The target was the flagellar protein FlgN from Sphingomonas: MSEMVLDRLIASQESLIAALDGDEAEAIEQALTGFAEAIGGLKGVAGWRDAPSVVTRVTHALQLAEAARIRTVYLADRPRRQIERLTAAGSGRVAAGLAYGRNGMMRA

The starting binder was this nanobody, numbered sequentially along its chain: DVQLQASGGGSVQAGGSLRLSCVASQNLSDMSILGWYRQVPGSQRERVALIVGDYTHYAGSVEGRFTISRDNAKNSIYLQMNNLKPEDSAVYYCRALDDRTYWGQGTQVTVSS

The predicted pose of the binder on its target:
């Protein structure tokens, strides 16, 4: 039982690393969901905090998950920023790059 | 914008060692994830090693032979490669991630049998 939970934690960590290789927000978010499930399973295992090798692995997995969360926040915001730029550029008086025209004039 | 300059590649015989260096134009302590990847022409770029905080991860094919490290004072990432094998021949790229992903230009490693 505890071997199965540890195996799932290891697998979730590998999935996070693989998702970060691809740098795709959806894949990273899916890997984070799997990580949260694996950590949840560990909470049901008595005495895991007494095994230094398990504690080290959990610590490293949490560091990795935090780095992945930071990356997903940025990646999730990029498409919205790009859509806003395209919408602004296509909706009239806004020139490339900004909501108020670069080379254009703000309505004053 | 971060620029990464990789160096330290070269030709060695099997069993030899090389140390790759990657110098960043900006403070590395701001980067969430640092790593080394490699690519043989016609193949996908593959992960060799990552460093996240004090956590390091290695591909199974290099574990025990390669060591990734960082020196924040020199804005540098290193890959110490020991007991090199012909299958380690590739172009090696360093990578840094925070809100963007950055790649070095690559450095060639060639291992003769």
């Amino acid at each position: 039982m505890s071997e199965m939970v540890l195996d799932r934690l290891i697998a979730s960590q590998e999935s996070l690393i693989a998702a970060l290789d691809g740098d795709e927000a959806e894949a990273i978010e899916q890997a984070l969901t799997g990580f949260a499930e694996a950590i949840g399973g560990l909470k049901g295992v008595a005495g895991w905090r007494d095994a230094p090798s398990v504690v080290t692995r959990v610590t490293h997995a949490l560091q990795l998950a935090e780095a992945a969360r930071i990356r997903t926040v940025y990646l999730a915001d990029r498409p919205r920023r790009q859509i806003e730029r395209l919408t602004a550029a296509g909706s009239g008086r806004v020139a490339a790059g900004l909501a108020y025209g670069r080379n254009g004039m703000m309505r004053a | 914008d971060v620029q990464l300059q990789a160096s330290g590649g070269g030709s060695v015989q099997a069993g030899g060692s090389l140390r790759l260096s990657c110098v960043a134009s900006q403070n590395l302590s701001d980067m969430s994830i640092l790593g080394w990847y490699r690519q043989v022409p016609g193949s996908q770029r593959e992960r060799v090693a990552l460093i996240v905080g004090d956590y390091t991860h290695y591909a199974g094919s290099v574990e025990g032979r390669f060591t990734i490290s960082r020196d924040n004072a020199k804005n540098s990432i290193y890959l110490q490669m020991n007991n090199l094998k012909p299958e380690d021949s590739a172009v090696y790229y360093c990578r840094a991630l925070d809100d963007r992903t950055y790649w070095g230009q690559g450095t060639q490693v060639t291992v003769s049998s």

Every structure and outcome we will look at was predicted by computer, and none was measured in the lab.

## Trial 1: CDR2 and CDR3 together

We begin with V52L+Y55H+D99W. In the binder's CDR2, Val52 rested against FlgN's Leu64, and Tyr55 against its Ile17, His60 and Leu64. In CDR3, Asp99 lay on the target's Tyr74 and hydrogen-bonded through its backbone to Arg71.

The modelled interaction got much weaker, and the start remained the working design. The variant had no reliable placement, so its contacts could not tell us why.

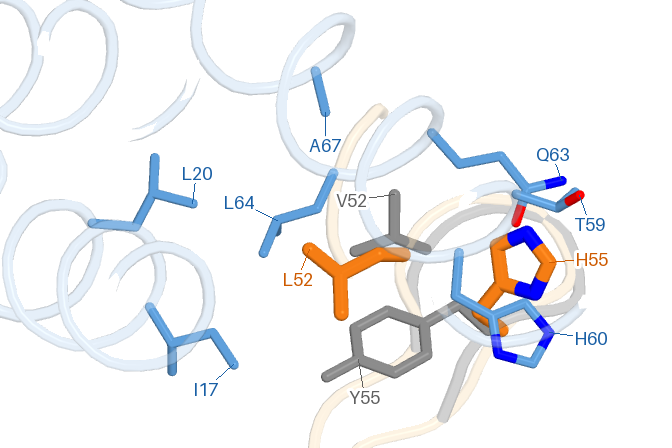
Y55H+V52L overlaid on the earlier pose, with old side chains gray, new ones orange, and target residues including Ile17, His60 and Leu64 blue. Here and below, any dashes link polar atoms that lie close in one sampled model; the discussion ignores those that don't recur across predictions.

## Trial 2: Adjacent aromatics

Next came Y55S+D98Y+D99W. It replaced the binder's Tyr55 and Asp99 again, along with Asp98, which only grazed FlgN's Arg71.

The result was a far weaker modelled interaction, with no dependable pose. Losing a ring in CDR2 or crowding CDR3 could each have been responsible.

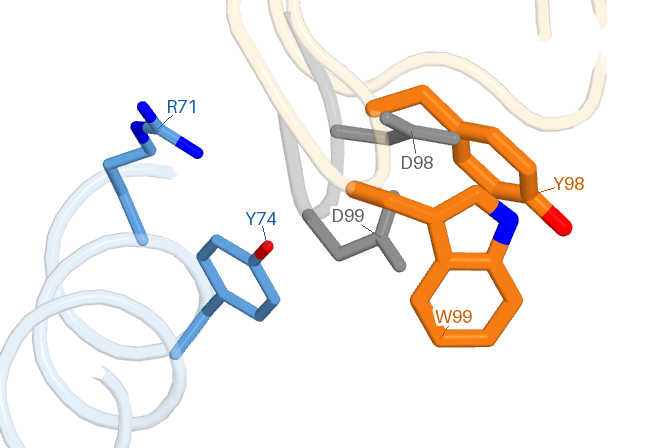
D98Y+D99W laid onto the earlier pose, beside target Arg71 and Tyr74.

## Trial 3: Within CDR3

D99Y+T101H left CDR2 alone. The binder's Asp99 sat by FlgN's Arg71 and Tyr74, while Thr101 brushed the target's Asp23 and Arg71.

Here too the modelled interaction weakened sharply, and the placement was uncertain. CDR3 changes were enough to do that, perhaps because the loop had little room for rings.

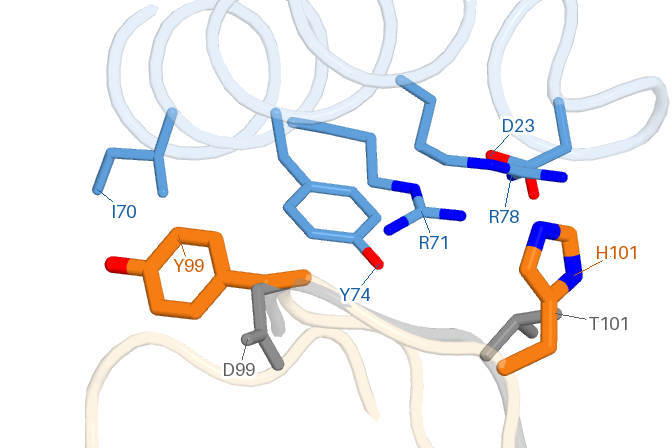
D99Y+T101H on the earlier pose, near target Asp23, Arg71 and Tyr74.

## Trial 4: Positions 57, 95 and 99

Now consider H57R+R95I+D99W. Besides Asp99, this replaced the binder's His57, which leaned on FlgN's Ile17, and Arg95, which hydrogen-bonded to the backbone of FlgN's Leu20.

A much weaker modelled interaction followed, without a trustworthy pose. An aromatic at binder position 99 was common to all the variants so far, making it a suspect, although it never came alone.

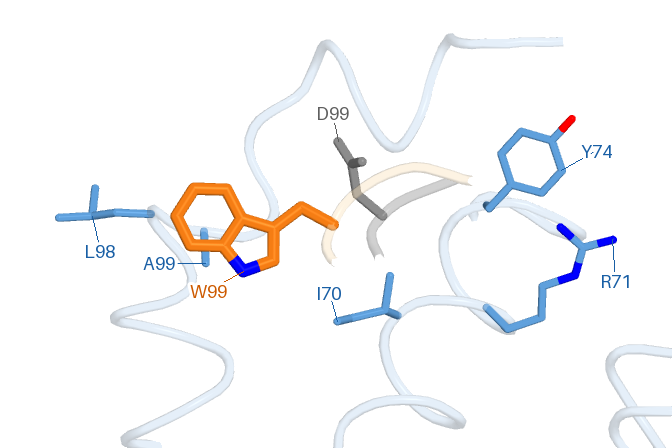
D99W with target residues including Ile70, Arg71 and Tyr74.

## Trial 5: One ring out, another in

Y55Q+D98W removed the binder's Tyr55 ring from FlgN's Ile17, His60 and Leu64, and put tryptophan where Asp98 had skimmed the target's Arg71.

The modelled interaction weakened, so the start still stood. No clear pose emerged, but a polar glutamine plausibly made a poor cover for that largely hydrophobic patch.

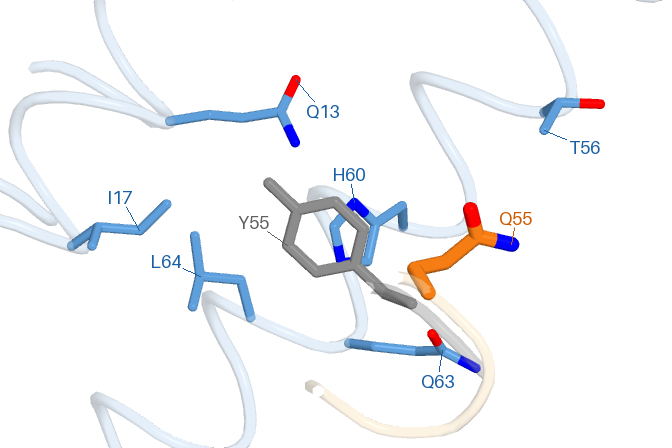
Y55Q among target residues including Ile17, His60 and Leu64.

## Trial 6: Two amides

With H57N+D99Q, neutral amides replaced the binder's His57, on FlgN's Ile17, and Asp99, at FlgN's Arg71 and Tyr74.

The modelled interaction got stronger, and this became the working design. Notice that both new residues kept the old contacts. The gains came nearby, in hydrogen bonds from binder Arg100 to target Tyr74, and from binder Thr101 to target Asp23 and Arg71. Glutamine may have let CDR3 settle more favorably, but we cannot divide the credit between the two changes.

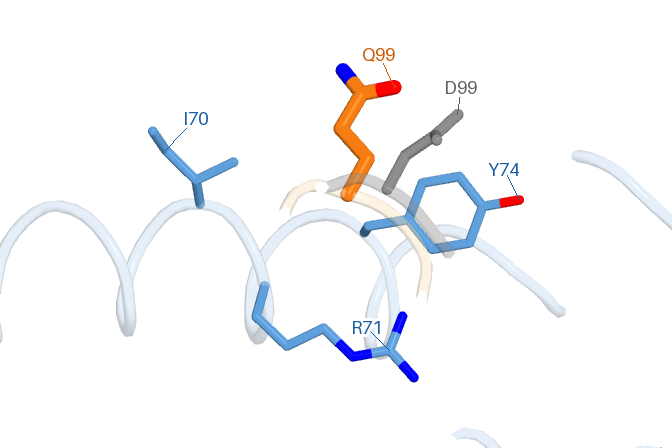
D99Q beside target Ile70, Arg71 and Tyr74.

## Trial 7: Alanine at 55

Y55A was a single change. In the working design, the binder's Tyr55 lay against FlgN's Ile17 and His60.

Trimming it weakened the modelled interaction. Ala55 reached only His60, and the pose shifted. The binder's Val52 picked up FlgN's Gln63, but its Met31 left FlgN's Glu66 and its Thr101 lost the new hydrogen bonds. A large ring here probably helped position the whole nanobody.

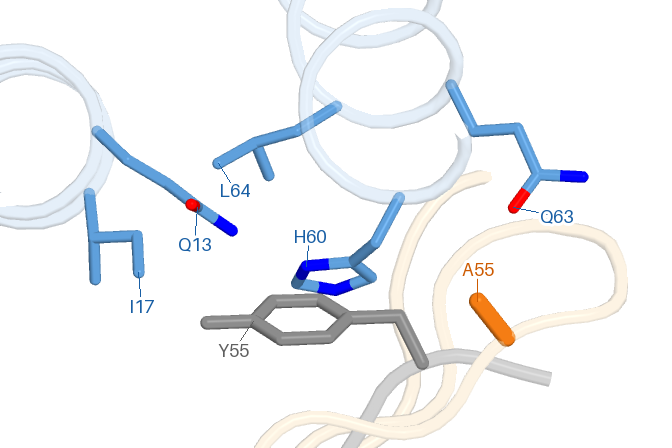
Y55A with target residues including Ile17, His60 and Gln63.

## Trial 8: Threonine at 54

One position over, D54T replaced a binder aspartate that hardly reached FlgN's His60 and Gln63.

This strengthened the modelled interaction and was carried forward. Thr54 hydrogen-bonded to both of those residues, and the binder's backbone at 54 and 55 also bonded to Gln63. Threonine's hydroxyl can both donate and accept hydrogen bonds, which likely suited this polar spot better than a charged carboxylate.

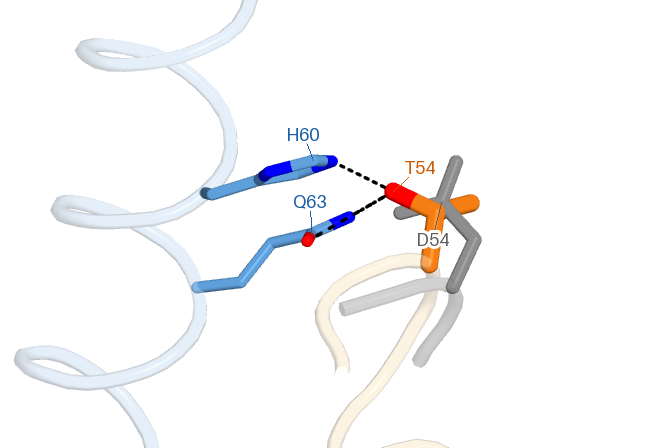
D54T next to target His60 and Gln63.

## Trial 9: Tyrosine at 100

What about R100Y? The binder's Arg100 lay along FlgN's Tyr74 and hydrogen-bonded to it.

The modelled interaction came out weaker. Tyr100 lost Tyr74 and merely brushed the target's Arg71. In the shifted pose, the binder's Asp98 gained a backbone hydrogen bond to Arg71, while its Met31 and Leu50 came off FlgN's Glu66 and Ile17. Arginine's flexible reach and flat, hydrogen-bonding tip apparently fitted Tyr74 better than another ring did.

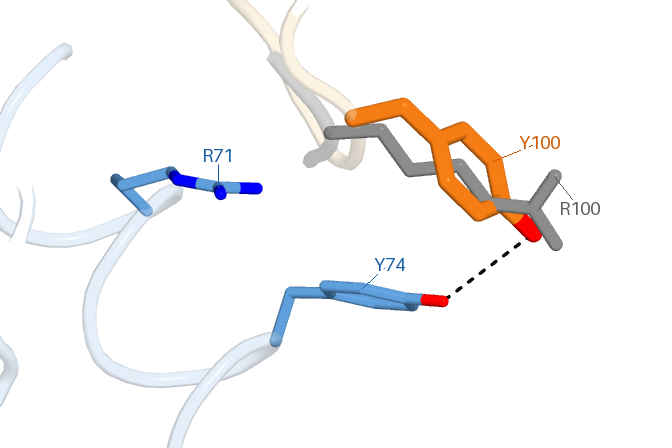
R100Y with target Arg71 and Tyr74.

## Trial 10: Rearranging charges

N57K+R95E+Q99T altered the binder's Asn57, on FlgN's Ile17; Arg95, bonded to FlgN's Leu20 backbone; and Gln99, at FlgN's Arg71 and Tyr74.

The modelled interaction became far weaker, with no convincing placement. Glutamate cannot donate arginine's hydrogen bond and might have been repelled by the target's Asp21 and Asp23, though the other changes could also have contributed.

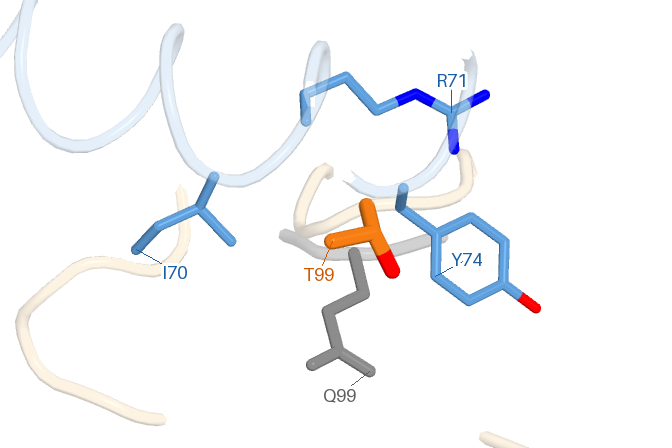
Q99T overlaid on the earlier pose, with target Ile70, Arg71 and Tyr74.

## Trial 11: Larger side chains at 52 and 55

V52L+Y55W enlarged two binder residues. Val52 touched FlgN's Leu64, while Tyr55 now covered the target's Ile17 and His60 and hydrogen-bonded to Gln13 and, by its backbone, Gln63.

Together they made the modelled interaction much weaker. Leu52 met the target's Gln63 and Leu64, and Trp55 its Ile17, His60 and Leu64. However, the binder's Thr54 lost its bonds to Gln63, and its Leu50 left Ile17. The combined bulk may have nudged CDR2 out of place.

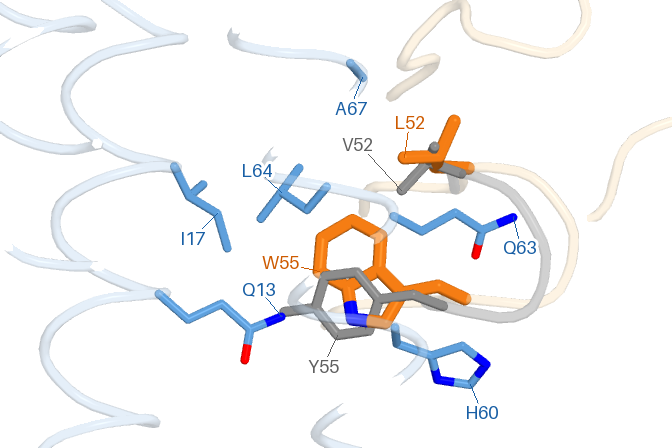
V52L+Y55W amid target residues including Ile17, His60, Gln63 and Leu64.

## Trial 12: Positions 53, 55 and 98

G53M+Y55W+D98N replaced that same tyrosine and two binder residues with only glancing contacts: Gly53, near FlgN's Gln63, and Asp98, near its Ile70 and Arg71.

The modelled interaction grew stronger, and all three changes entered the working design. Met53 settled against the target's Gln63 and Glu66, while Trp55 covered His60 and Leu64 and hydrogen-bonded to Gln63. Asn98 stayed peripheral. The binder's Val52 and Thr54 also closed onto Gln63, and its Ser32 onto FlgN's Ala67, although its Met31, Ile33 and Leu50 each gave up some packing.

So tryptophan's effect seems to have depended on its company. With Val52 kept and Met53 added, the loop probably fitted more snugly around Gln63.

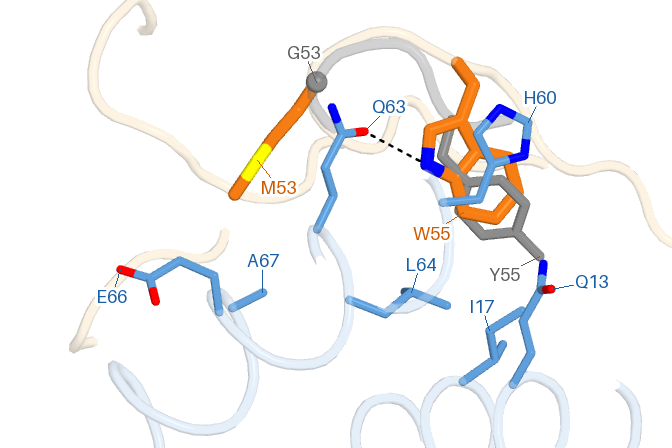
G53M+Y55W with target residues including His60, Gln63, Leu64 and Glu66.

## Trial 13: Positions 53, 54 and 101

Then came M53L+T54N+T101W. The binder's Met53 touched FlgN's Gln63 and Glu66, Thr54 hydrogen-bonded to that glutamine, and Thr101 rested on FlgN's Arg71.

The modelled interaction weakened greatly. With no reliable pose, we cannot separate a disturbance around Gln63 from excess bulk in CDR3.

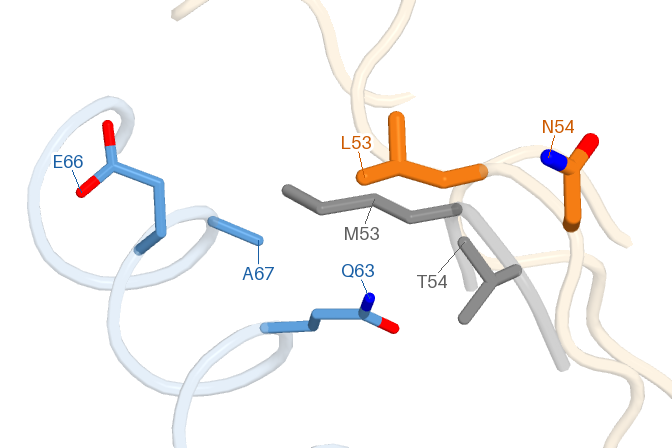
M53L+T54N on the earlier pose, beside target Gln63, Glu66 and Ala67.

## Trial 14: Tyrosine at 55

W55Y restored the binder's original residue, removing the tryptophan from FlgN's His60, Gln63 and Leu64.

That alone left the modelled interaction far weaker. The nanobody shifted, and Tyr55 only grazed the target's Leu20. Tyrosine had served earlier, but the remodelled loop apparently relied on the larger ring.

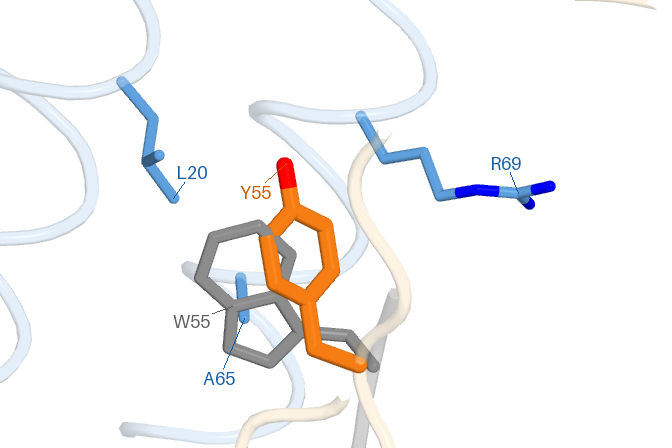
W55Y with the old binder laid onto the new pose, near target Leu20, Ala65 and Arg69.

## Trial 15: Aspartate and glycine

T54D+R100G replaced two binder residues that each combined packing with hydrogen bonding, Thr54 at FlgN's Gln63 and Arg100 at its Tyr74.

The modelled interaction was much weaker for it. Both replacements kept only faint contact. The binder's Met53 also lost FlgN's Glu66, though its Ile33 regained FlgN's Leu20. Given the earlier single changes at 54 and 100, both probably contributed.

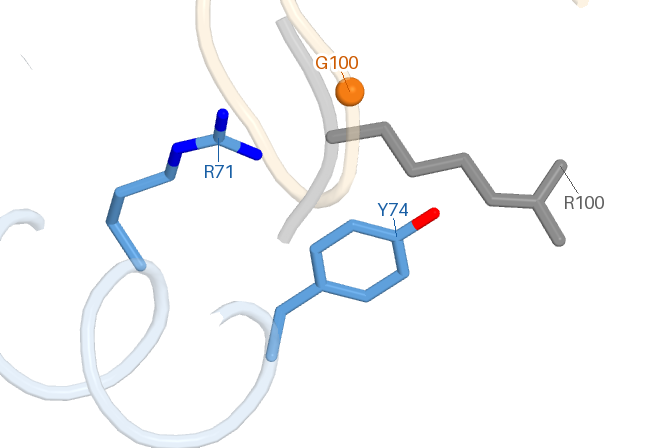
R100G beside target Arg71 and Tyr74.

## Trial 16: Serine, phenylalanine and proline

T54S+L97F+R100P changed those same two binder residues plus Leu97, which lay against FlgN's Arg71.

The outcome was a far weaker modelled interaction, in a different pose. Phe97 landed on the target's Ala25 and Ile28, Ser54 scarcely reached Gln63, and Pro100 had no lasting contact. Proline may have reshaped CDR3, but its effect was not isolated.

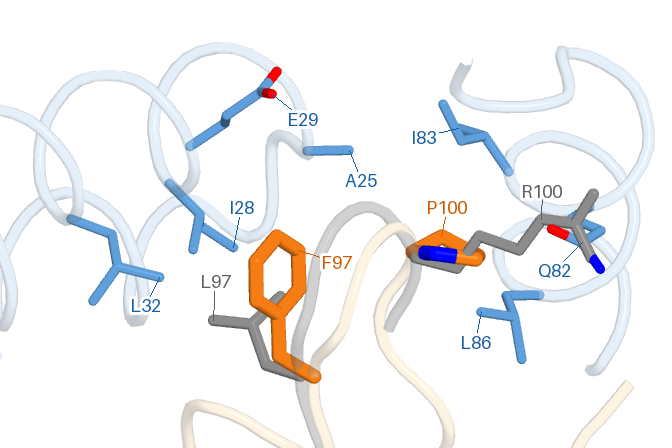
L97F+R100P with the old binder laid onto the new pose, near target residues including Ala25 and Ile28.

## Trial 17: CDR1 and CDR2 together

In D30T+W55Y, the binder's Asp30 had no consistent partner on FlgN, whereas Trp55 engaged the target's His60, Gln63 and Leu64.

The modelled interaction got much weaker, and the working design stood. The nanobody adopted another pose, with Tyr55 on FlgN's Leu62, Gln63 and Glu66, and Thr30 still unengaged. As in trial 14, losing tryptophan was the likely cause.

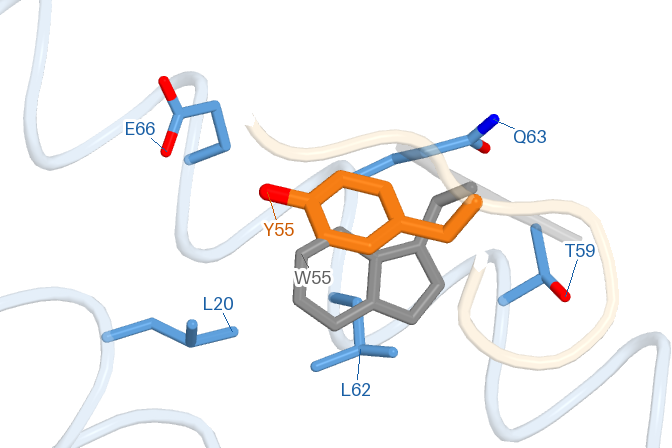
W55Y with the old binder laid onto the new pose, near target residues including Leu62, Gln63 and Glu66.

## The resulting design

The best design overall came from trial 12: DVQLQASGGGSVQAGGSLRLSCVASQNLSDMSILGWYRQVPGSQRERVALIVMTWTNYAGSVEGRFTISRDNAKNSIYLQMNNLKPEDSAVYYCRALNQRTYWGQGTQVTVSS

It carried G53M+D54T+Y55W+H57N+D98N+D99Q. Its modelled interaction was far stronger than the starting design's, and its interface was predicted with moderate confidence.

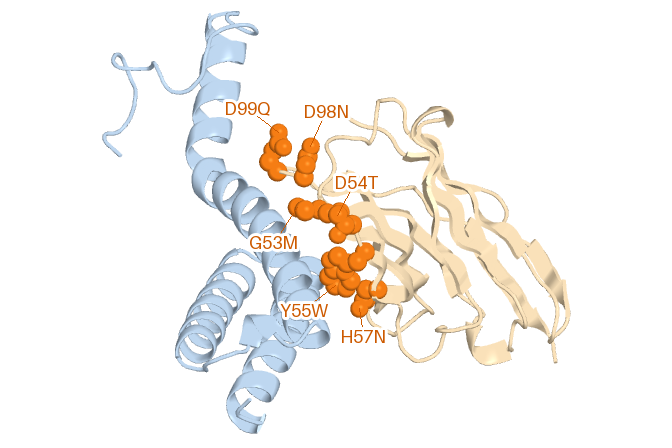
The whole final complex, with FlgN pale blue, the binder pale orange, and side chains that differ from the start as orange spheres.

So what did FlgN want from a binder? The predictions favored a CDR2 fitted against the target helix bearing His60, Gln63, Leu64 and Glu66. That meant a compact valine at 52, a flexible methionine at 53, a hydrogen-bonding threonine at 54 and a large aromatic at 55, specifically tryptophan in the final loop. Single changes supported the choices at 54 and 55.

In CDR3, they favored leucine at 97, glutamine at 99, arginine at 100 and threonine at 101 around the target's Arg71 and Tyr74, with the clearest evidence for Arg100. FlgN's acidic patch was met by positive charges and hydrogen-bond donors: the binder's Arg95 formed a salt bridge with Asp23, and its framework Tyr37 and Arg47, never varied, held Asp21.

The predictions argued against shrinking binder position 55, returning aspartate to 54 or replacing Arg100. Leucine at 52, aromatics at 98 or 99, rings at 101 and the loss of Arg95 also accompanied weaker modelled interactions, but always alongside other changes, so those warnings are less certain.